A tryptophan set in a strand is the landmark of this site on the target, maintenance system killer protein. The binder is a 67-residue helical minibinder. All structures and binding outcomes here are computed, and none is measured.

Target sequence: MKRAAFHINEVLKMMDKAKDDHATIRLRAWTTDGRTVNYDGWLVSGGSWRGGFHRLMHPATGEVHTLPDVFIYEFLGLPVYL

Starting binder: GKSYSEEELREPRRALARQLRGLAEVAPPDLRERILRFRREVLEGKPEPPEVMRFLLEEYSRVRRAQ

Co-folded model of the target and the binder:
């Protein structure tokens, strides 16, 4: 059977697990200026459940982006809903 | 200009519309109509302004703190 979408809470738990496992993730999100960004093959390096964000790190460069959780709209190729 | 399929144009708009509907369901009543009006505009293909992204951040944070 094929999954059609993820609830945001499922995505956040998988991101926390990816952080613990040192695994990369693949997601798409909004930016604060209303554009879209694709994070393919990035690590999860931090975050805050109360703050509503995660930090993503590019494994080759060490570049870090802070990502509001509500801006995530696609995870592992599937839609995300709130 | 460029020609895109309806499906190509719909994916980011659909994603935002789903997020906005979810946010409206949990939003304070004084903000719910504004969120739903913006959702309709997104589905009509209008551009997203940066202030709407800020609004999403503020409202999502308030909902999470209320959990």
């Amino acid at each position: 059977m094929k999954r059609a979408a993820f609830h945001i809470n499922e995505v956040l738990k998988m991101m926390d697990k990816a952080k613990d496992d040192h695994a990369t993730i693949r997601l798409r999100a909004w930016t604060t200026d209303g554009r879209t960004v694709n994070y393919d093959g990035w690590l999860v390096s931090g975050g805050s459940w109360r703050g509503g964000f995660h930090r993503l790190m590019h494994p080759a460069t060490g570049e870090v982006h802070t990502l509001p959780d509500v801006f995530i709209y696609e995870f592992l190729g599937l839609p995300v809903y709130l | 200009g460029k020609s895109y399929s309806e499906e190509e144009l719909r994916e980011p708009r659909r994603a935002l519309a789903r997020q906005l509907r979810g946010l409206a369901e949990v939003a304070p009543p004084d903000l719910r109509e504004r969120i739903l009006r913006f959702r309709r505009e997104v589905l009509e293909g209008k551009p997203e302004p940066p202030e709407v992204m800020r609004f999403l951040l503020e409202e999502y944070s308030r909902v999470r703190r209320a959990q």

Each trial makes one or two swaps in the running best. At first this is the starting binder, which has no reliable placement on the target.

Trial 1 swaps alanine 15 to tyrosine in the binder's second helix and leucine 56 to phenylalanine in its fourth. Neither old residue has assignable contacts. Provided both swaps are present, the binder's predicted hold on the target stays about the same. The added aromatic rings leave the placement unsettled, and neither is kept.

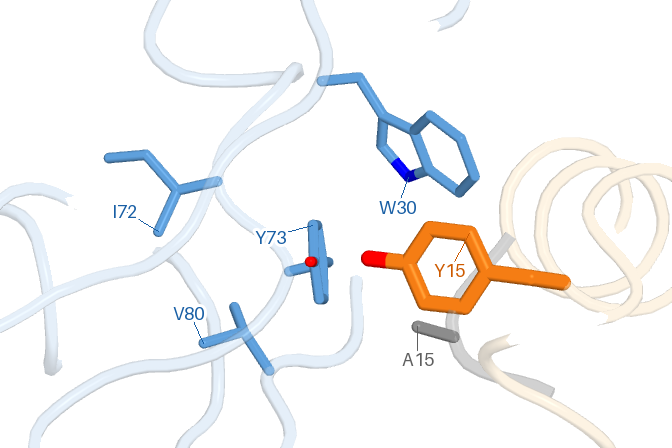
Alanine 15 to tyrosine near target Trp30, Ile72, Tyr73 and Val80, with the old side chain gray, the new one orange and target residues blue. Dashes in these pictures mark polar contacts in a single prediction; a bond that most other predictions lack is treated as absent in the text.

Trial 2 swaps tyrosine 60 to phenylalanine, removing a hydroxyl from a fourth-helix residue whose partners are unknown. This is expected to lower affinity for the target. The hydroxyl may be useful, but there is no dependable structure to show how.

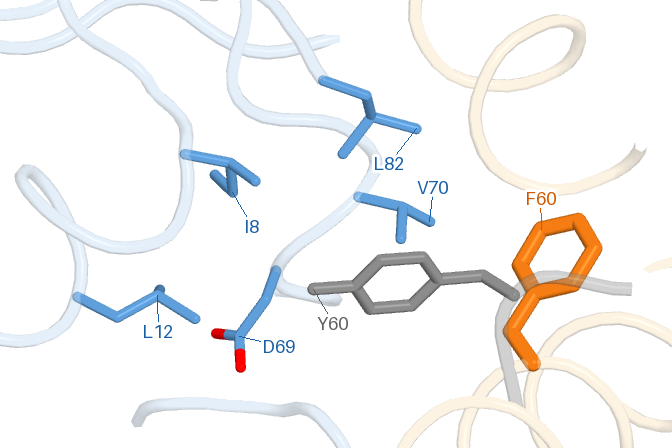
Tyrosine 60 to phenylalanine, with target Ile8, Asp69, Val70 and Leu82.

Trial 3 swaps arginine 64 to leucine, farther along that helix and also without known partners. Engineered into the running best, the mutation loosens predicted binding. A long, charged side chain becomes a shorter, nonpolar one, though no contacts are available to explain the loss.

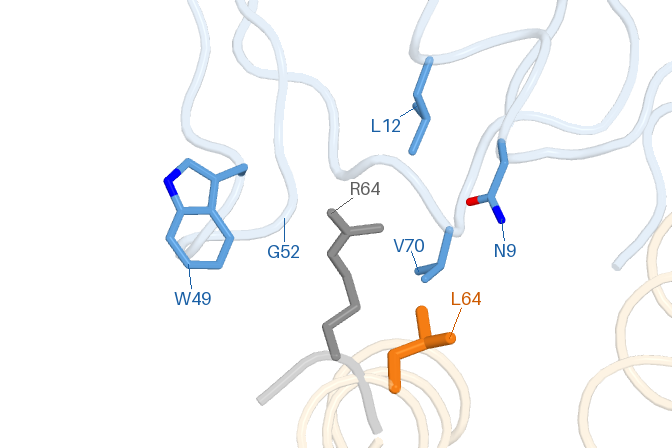
Arginine 64 to leucine, with target Trp49, Gly52 and Val70.

Trial 4 swaps leucine 57 to serine in the still unplaced fourth helix. Applied to the running best, it disfavors modelled binding. Serine offers less nonpolar surface and suits helices less well, and either could matter.

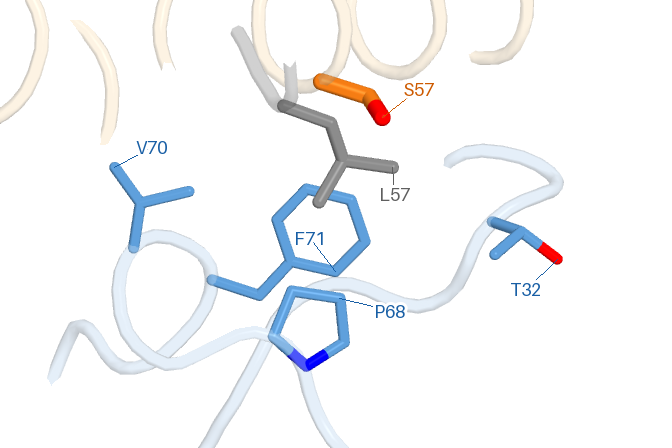
Leucine 57 to serine, with target Thr32, Pro68, Val70 and Phe71.

Trial 5 swaps leucine 23 to isoleucine, again with no contacts to go on. This change within the second helix is predicted to disfavor binding. The placement stays uncertain, and the starting binder remains the running best.

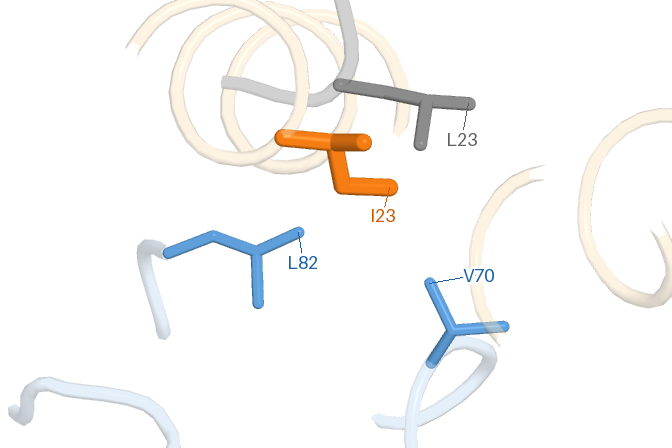
Leucine 23 to isoleucine, with target Val70 and Leu82.

Trial 6 swaps lysine 2 to proline in the opening loop and glycine 22 to serine in the second helix, neither with defined partners. With both in place, predicted binding rises sharply. The binder now has a settled position, with Ser22 hydrogen bonding to the backbone of target Leu82 and Pro2 making no consistent contact. Serine may both anchor and steady the helix, but the two swaps are not tested apart. Both carry forward.

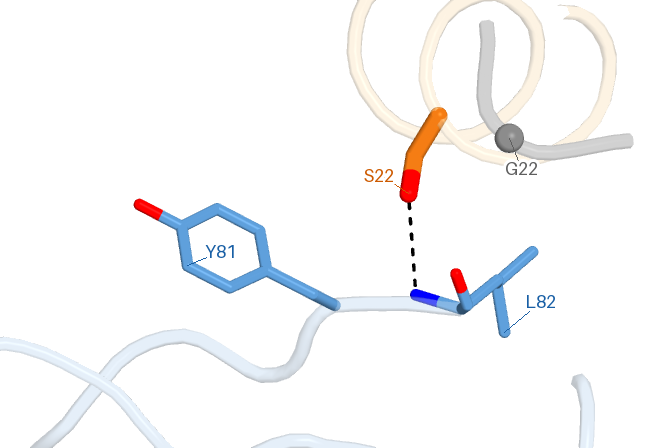
Glycine 22 to serine, with target Tyr81 and Leu82.

Trial 7 swaps leucine 16 to isoleucine, where the second helix rests against target Trp30. Provided isoleucine is present, the modelled hold tightens greatly. Ile16 still meets Trp30, while binder Ser22 and Leu57 gain packing against target Leu82 and Phe71, respectively. Branching closer to the backbone may fit the indole ring in a way that seats both helices better. Ile16 joins the running best.

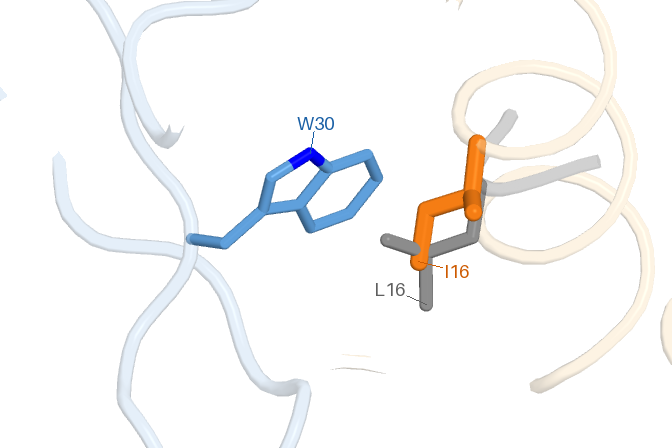
Leucine 16 to isoleucine, with target Trp30.

Trial 8 swaps alanine 15 to leucine and arginine 64 to glutamate. Ala15 lies against target Trp30, and Arg64 hydrogen bonds to the backbone of target Trp49. The pair is expected to lower affinity steeply, and the binder loses its reliable placement. Glutamate cannot replace arginine as a donor to a backbone carbonyl, a plausible cause, though the leucine may contribute.

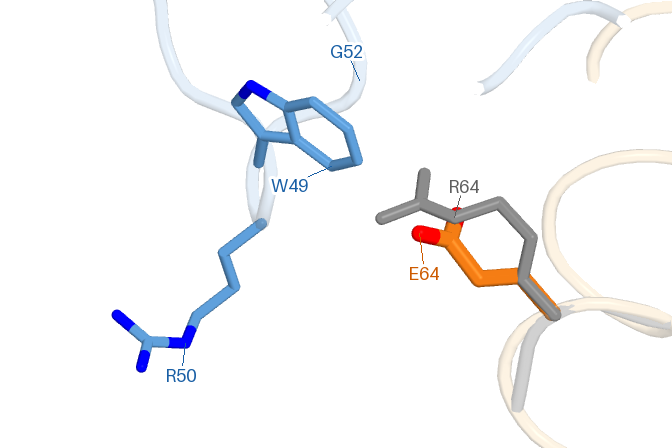
Arginine 64 to glutamate, with the variant laid onto the earlier design's pose beside target Trp49, Arg50 and Gly52.

Trial 9 swaps proline 50 to leucine, early in the fourth helix, where it grazes target Thr32 and Asp33. Engineered into the running best, the mutation greatly loosens computed binding. Leu50 only brushes Thr32. So small a contact change hardly explains the result, and proline's rigid ring may instead help shape the start of the helix.

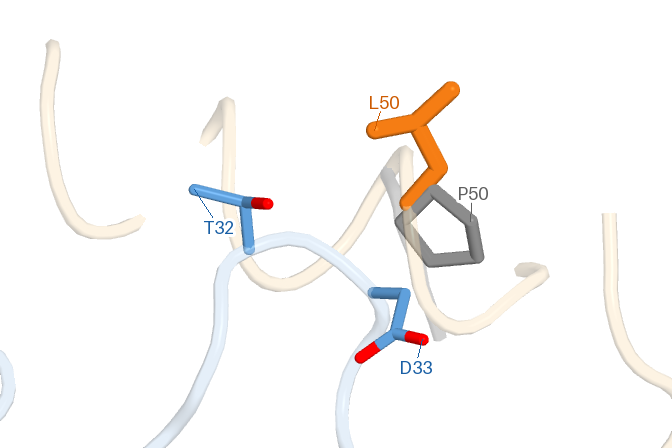
Proline 50 to leucine, with target Thr32 and Asp33.

Trial 10 swaps leucine 56 to valine and arginine 64 to glutamine. Leu56 presses on target Val70, and Arg64 bonds to the target's Trp49 backbone. Applied together, the swaps strongly disfavor predicted binding. Val56 only skims target Val70 and Leu82, and Gln64 finds no lasting partner. Binder Gln19 moves its hydrogen bond from the backbone of target Val70 to that of Ile72 and, with binder Ala15, gains contact with target Tyr73. Binder Ser22 and Leu57 lose their packing against target Leu82 and Pro68. Both new side chains may be too short, but their effects cannot be separated.

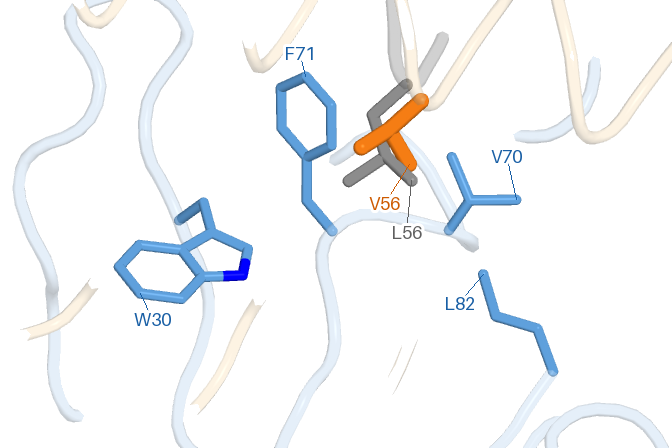
Leucine 56 to valine, with target Trp30, Val70, Phe71 and Leu82.

Trial 11 swaps tyrosine 4 to phenylalanine, at a position with no persistent target contact. This change within the binder's opening loop is predicted to disfavor binding. Phe4 lightly touches target Pro79, which does not explain the cost of removing the hydroxyl.

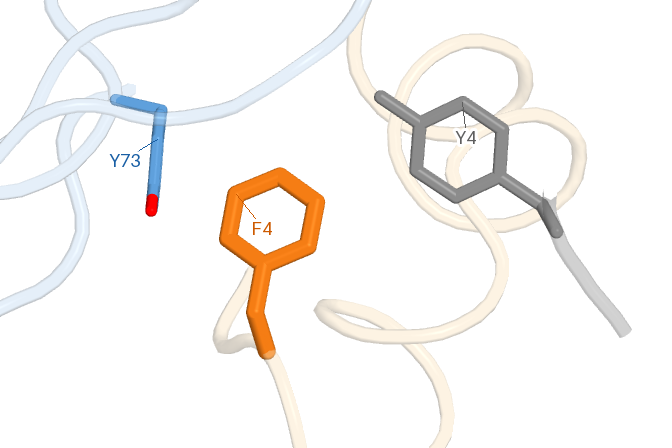
Tyrosine 4 to phenylalanine, with the old binder laid onto the new pose and target Tyr73 drawn.

Trial 12 swaps isoleucine 16 to glycine, removing a side chain that leans on target Trp30. With glycine in place, modelled binding falls sharply. Gly16 scarcely reaches the ring. Binder Met53 loses target Thr32 and Gly34, while binder Pro49 and Pro50 settle against target Gly34 and Asp33. Poorer cover of the indole and a more flexible helix are the likely costs.

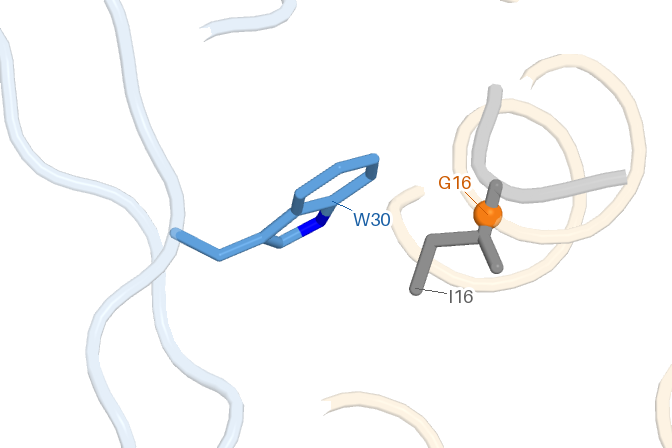
Isoleucine 16 to glycine, with target Trp30.

Trial 13 again swaps leucine 23 to isoleucine, now with Leu23 lying against target Leu82. Provided this swap is present, the predicted hold loosens greatly, and the binder can no longer be placed with confidence. Isoleucine loses in both backgrounds, suggesting that branching near the backbone fits this position poorly.

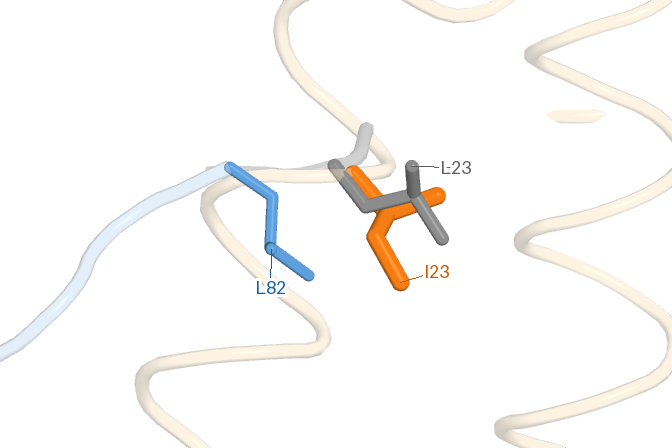
Leucine 23 to isoleucine, with target Leu82.

Trial 14 swaps arginine 64 to methionine, replacing the partner of the target's Trp49 backbone. This is expected to lower affinity. Met64 keeps no regular contact with the target. Methionine is long and flexible but has no side-chain donor, so reach alone seems insufficient.

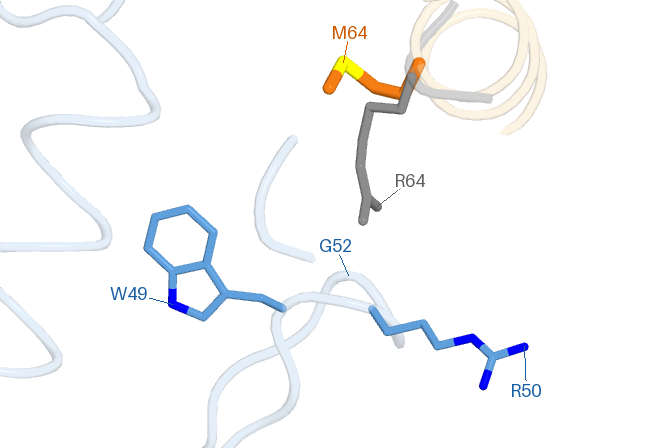
Arginine 64 to methionine, with target Trp49, Arg50 and Gly52.

Trial 15 swaps leucine 56 to tryptophan at the contact with target Val70. Engineered into the running best, the mutation markedly loosens predicted binding. Trp56 hydrogen bonds to the Val70 backbone and meets target Leu82, but the binder shifts. Its Pro12 gains target Thr36, and its Ala15 and Gln19 gain target Tyr73, while Gln19 and Arg64 lose their bonds to the target backbone at Val70 and Trp49. The bulky ring probably displaces better interactions than it creates.

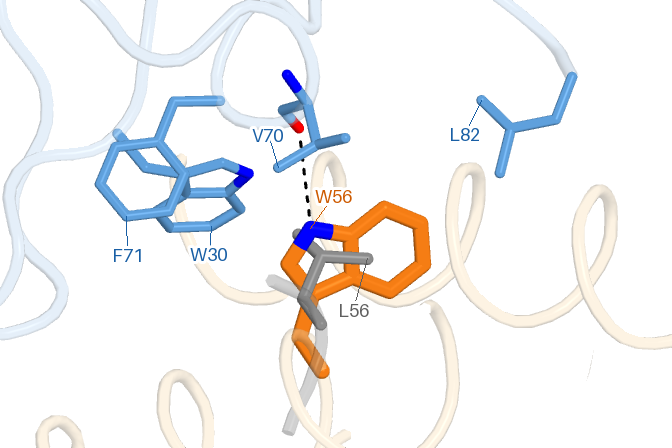
Leucine 56 to tryptophan, with target Trp30, Val70, Phe71 and Leu82.

Trial 16 swaps alanine 15 to isoleucine, enlarging a side chain that touches target Trp30. Applied to the running best, it favors computed binding. Ile15 spans target Trp30 and Tyr73. Binder Pro2 gains target Ala5, though binder Leu23 loses target Leu82. The larger nonpolar surface likely helps by covering both aromatic rings, and the swap carries forward.

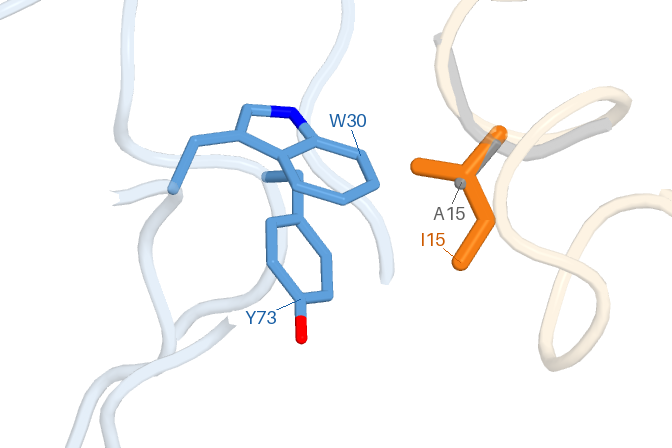
Alanine 15 to isoleucine, with target Trp30 and Tyr73.

Trial 17 swaps leucine 57 to methionine, where the fourth helix sits against target Pro68. This change within the binding region has a roughly neutral influence on predicted binding. Met57 touches target Phe71 as well as Pro68, suggesting that either nonpolar side chain serves. The running best keeps leucine.

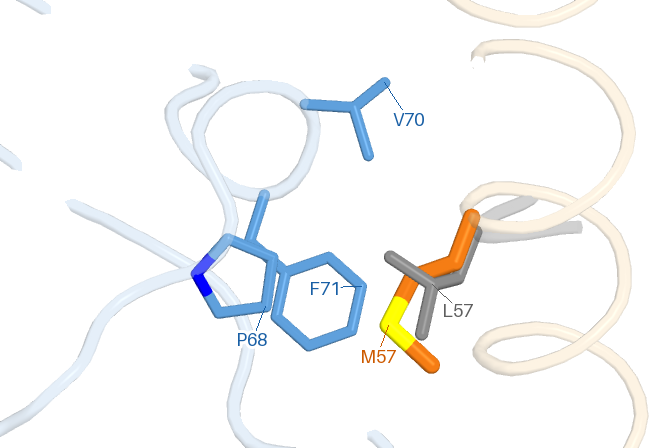
Leucine 57 to methionine, with target Pro68, Val70 and Phe71.

The best design overall comes from trial 16 and carries Pro2, Ile15, Ile16 and Ser22. Its interface is confidently modelled, and its predicted binding is far better than the starting binder's.

Final binder: GPSYSEEELREPRRIIARQLRSLAEVAPPDLRERILRFRREVLEGKPEPPEVMRFLLEEYSRVRRAQ

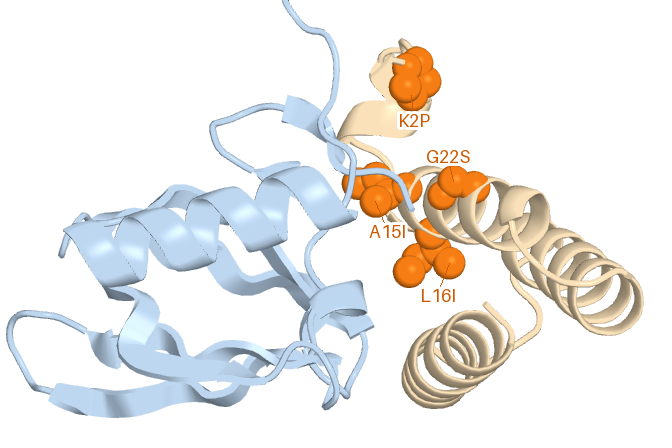
The whole final complex, with the target pale blue, the binder pale orange and side chains that differ from the start as orange spheres.

The predictions favor a binder that surrounds target Trp30 with nonpolar side chains: isoleucines at positions 15 and 16, alongside Pro12 and Met53. On the fourth helix, they favor leucine at 56 and tyrosine at 60 against target Val70, and leucine or methionine at 57 against target Pro68.

Hydrogen bonds to the target backbone complete the modelled interface. Binder Ser22 reaches target Leu82, Arg64 reaches Trp49, Arg18 reaches Tyr73 and Val80, and Gln19 reaches Val70 while also bonding to Trp30. The roles of Pro12, Arg18, Gln19 and Met53 rest on the structure alone, since no swap tests them.

The predictions argue against glycine at binder position 16, isoleucine at 23, leucine in place of Pro50, tryptophan at 56 and serine at 57. They also favor keeping Arg64 and the hydroxyls of Tyr4 and Tyr60.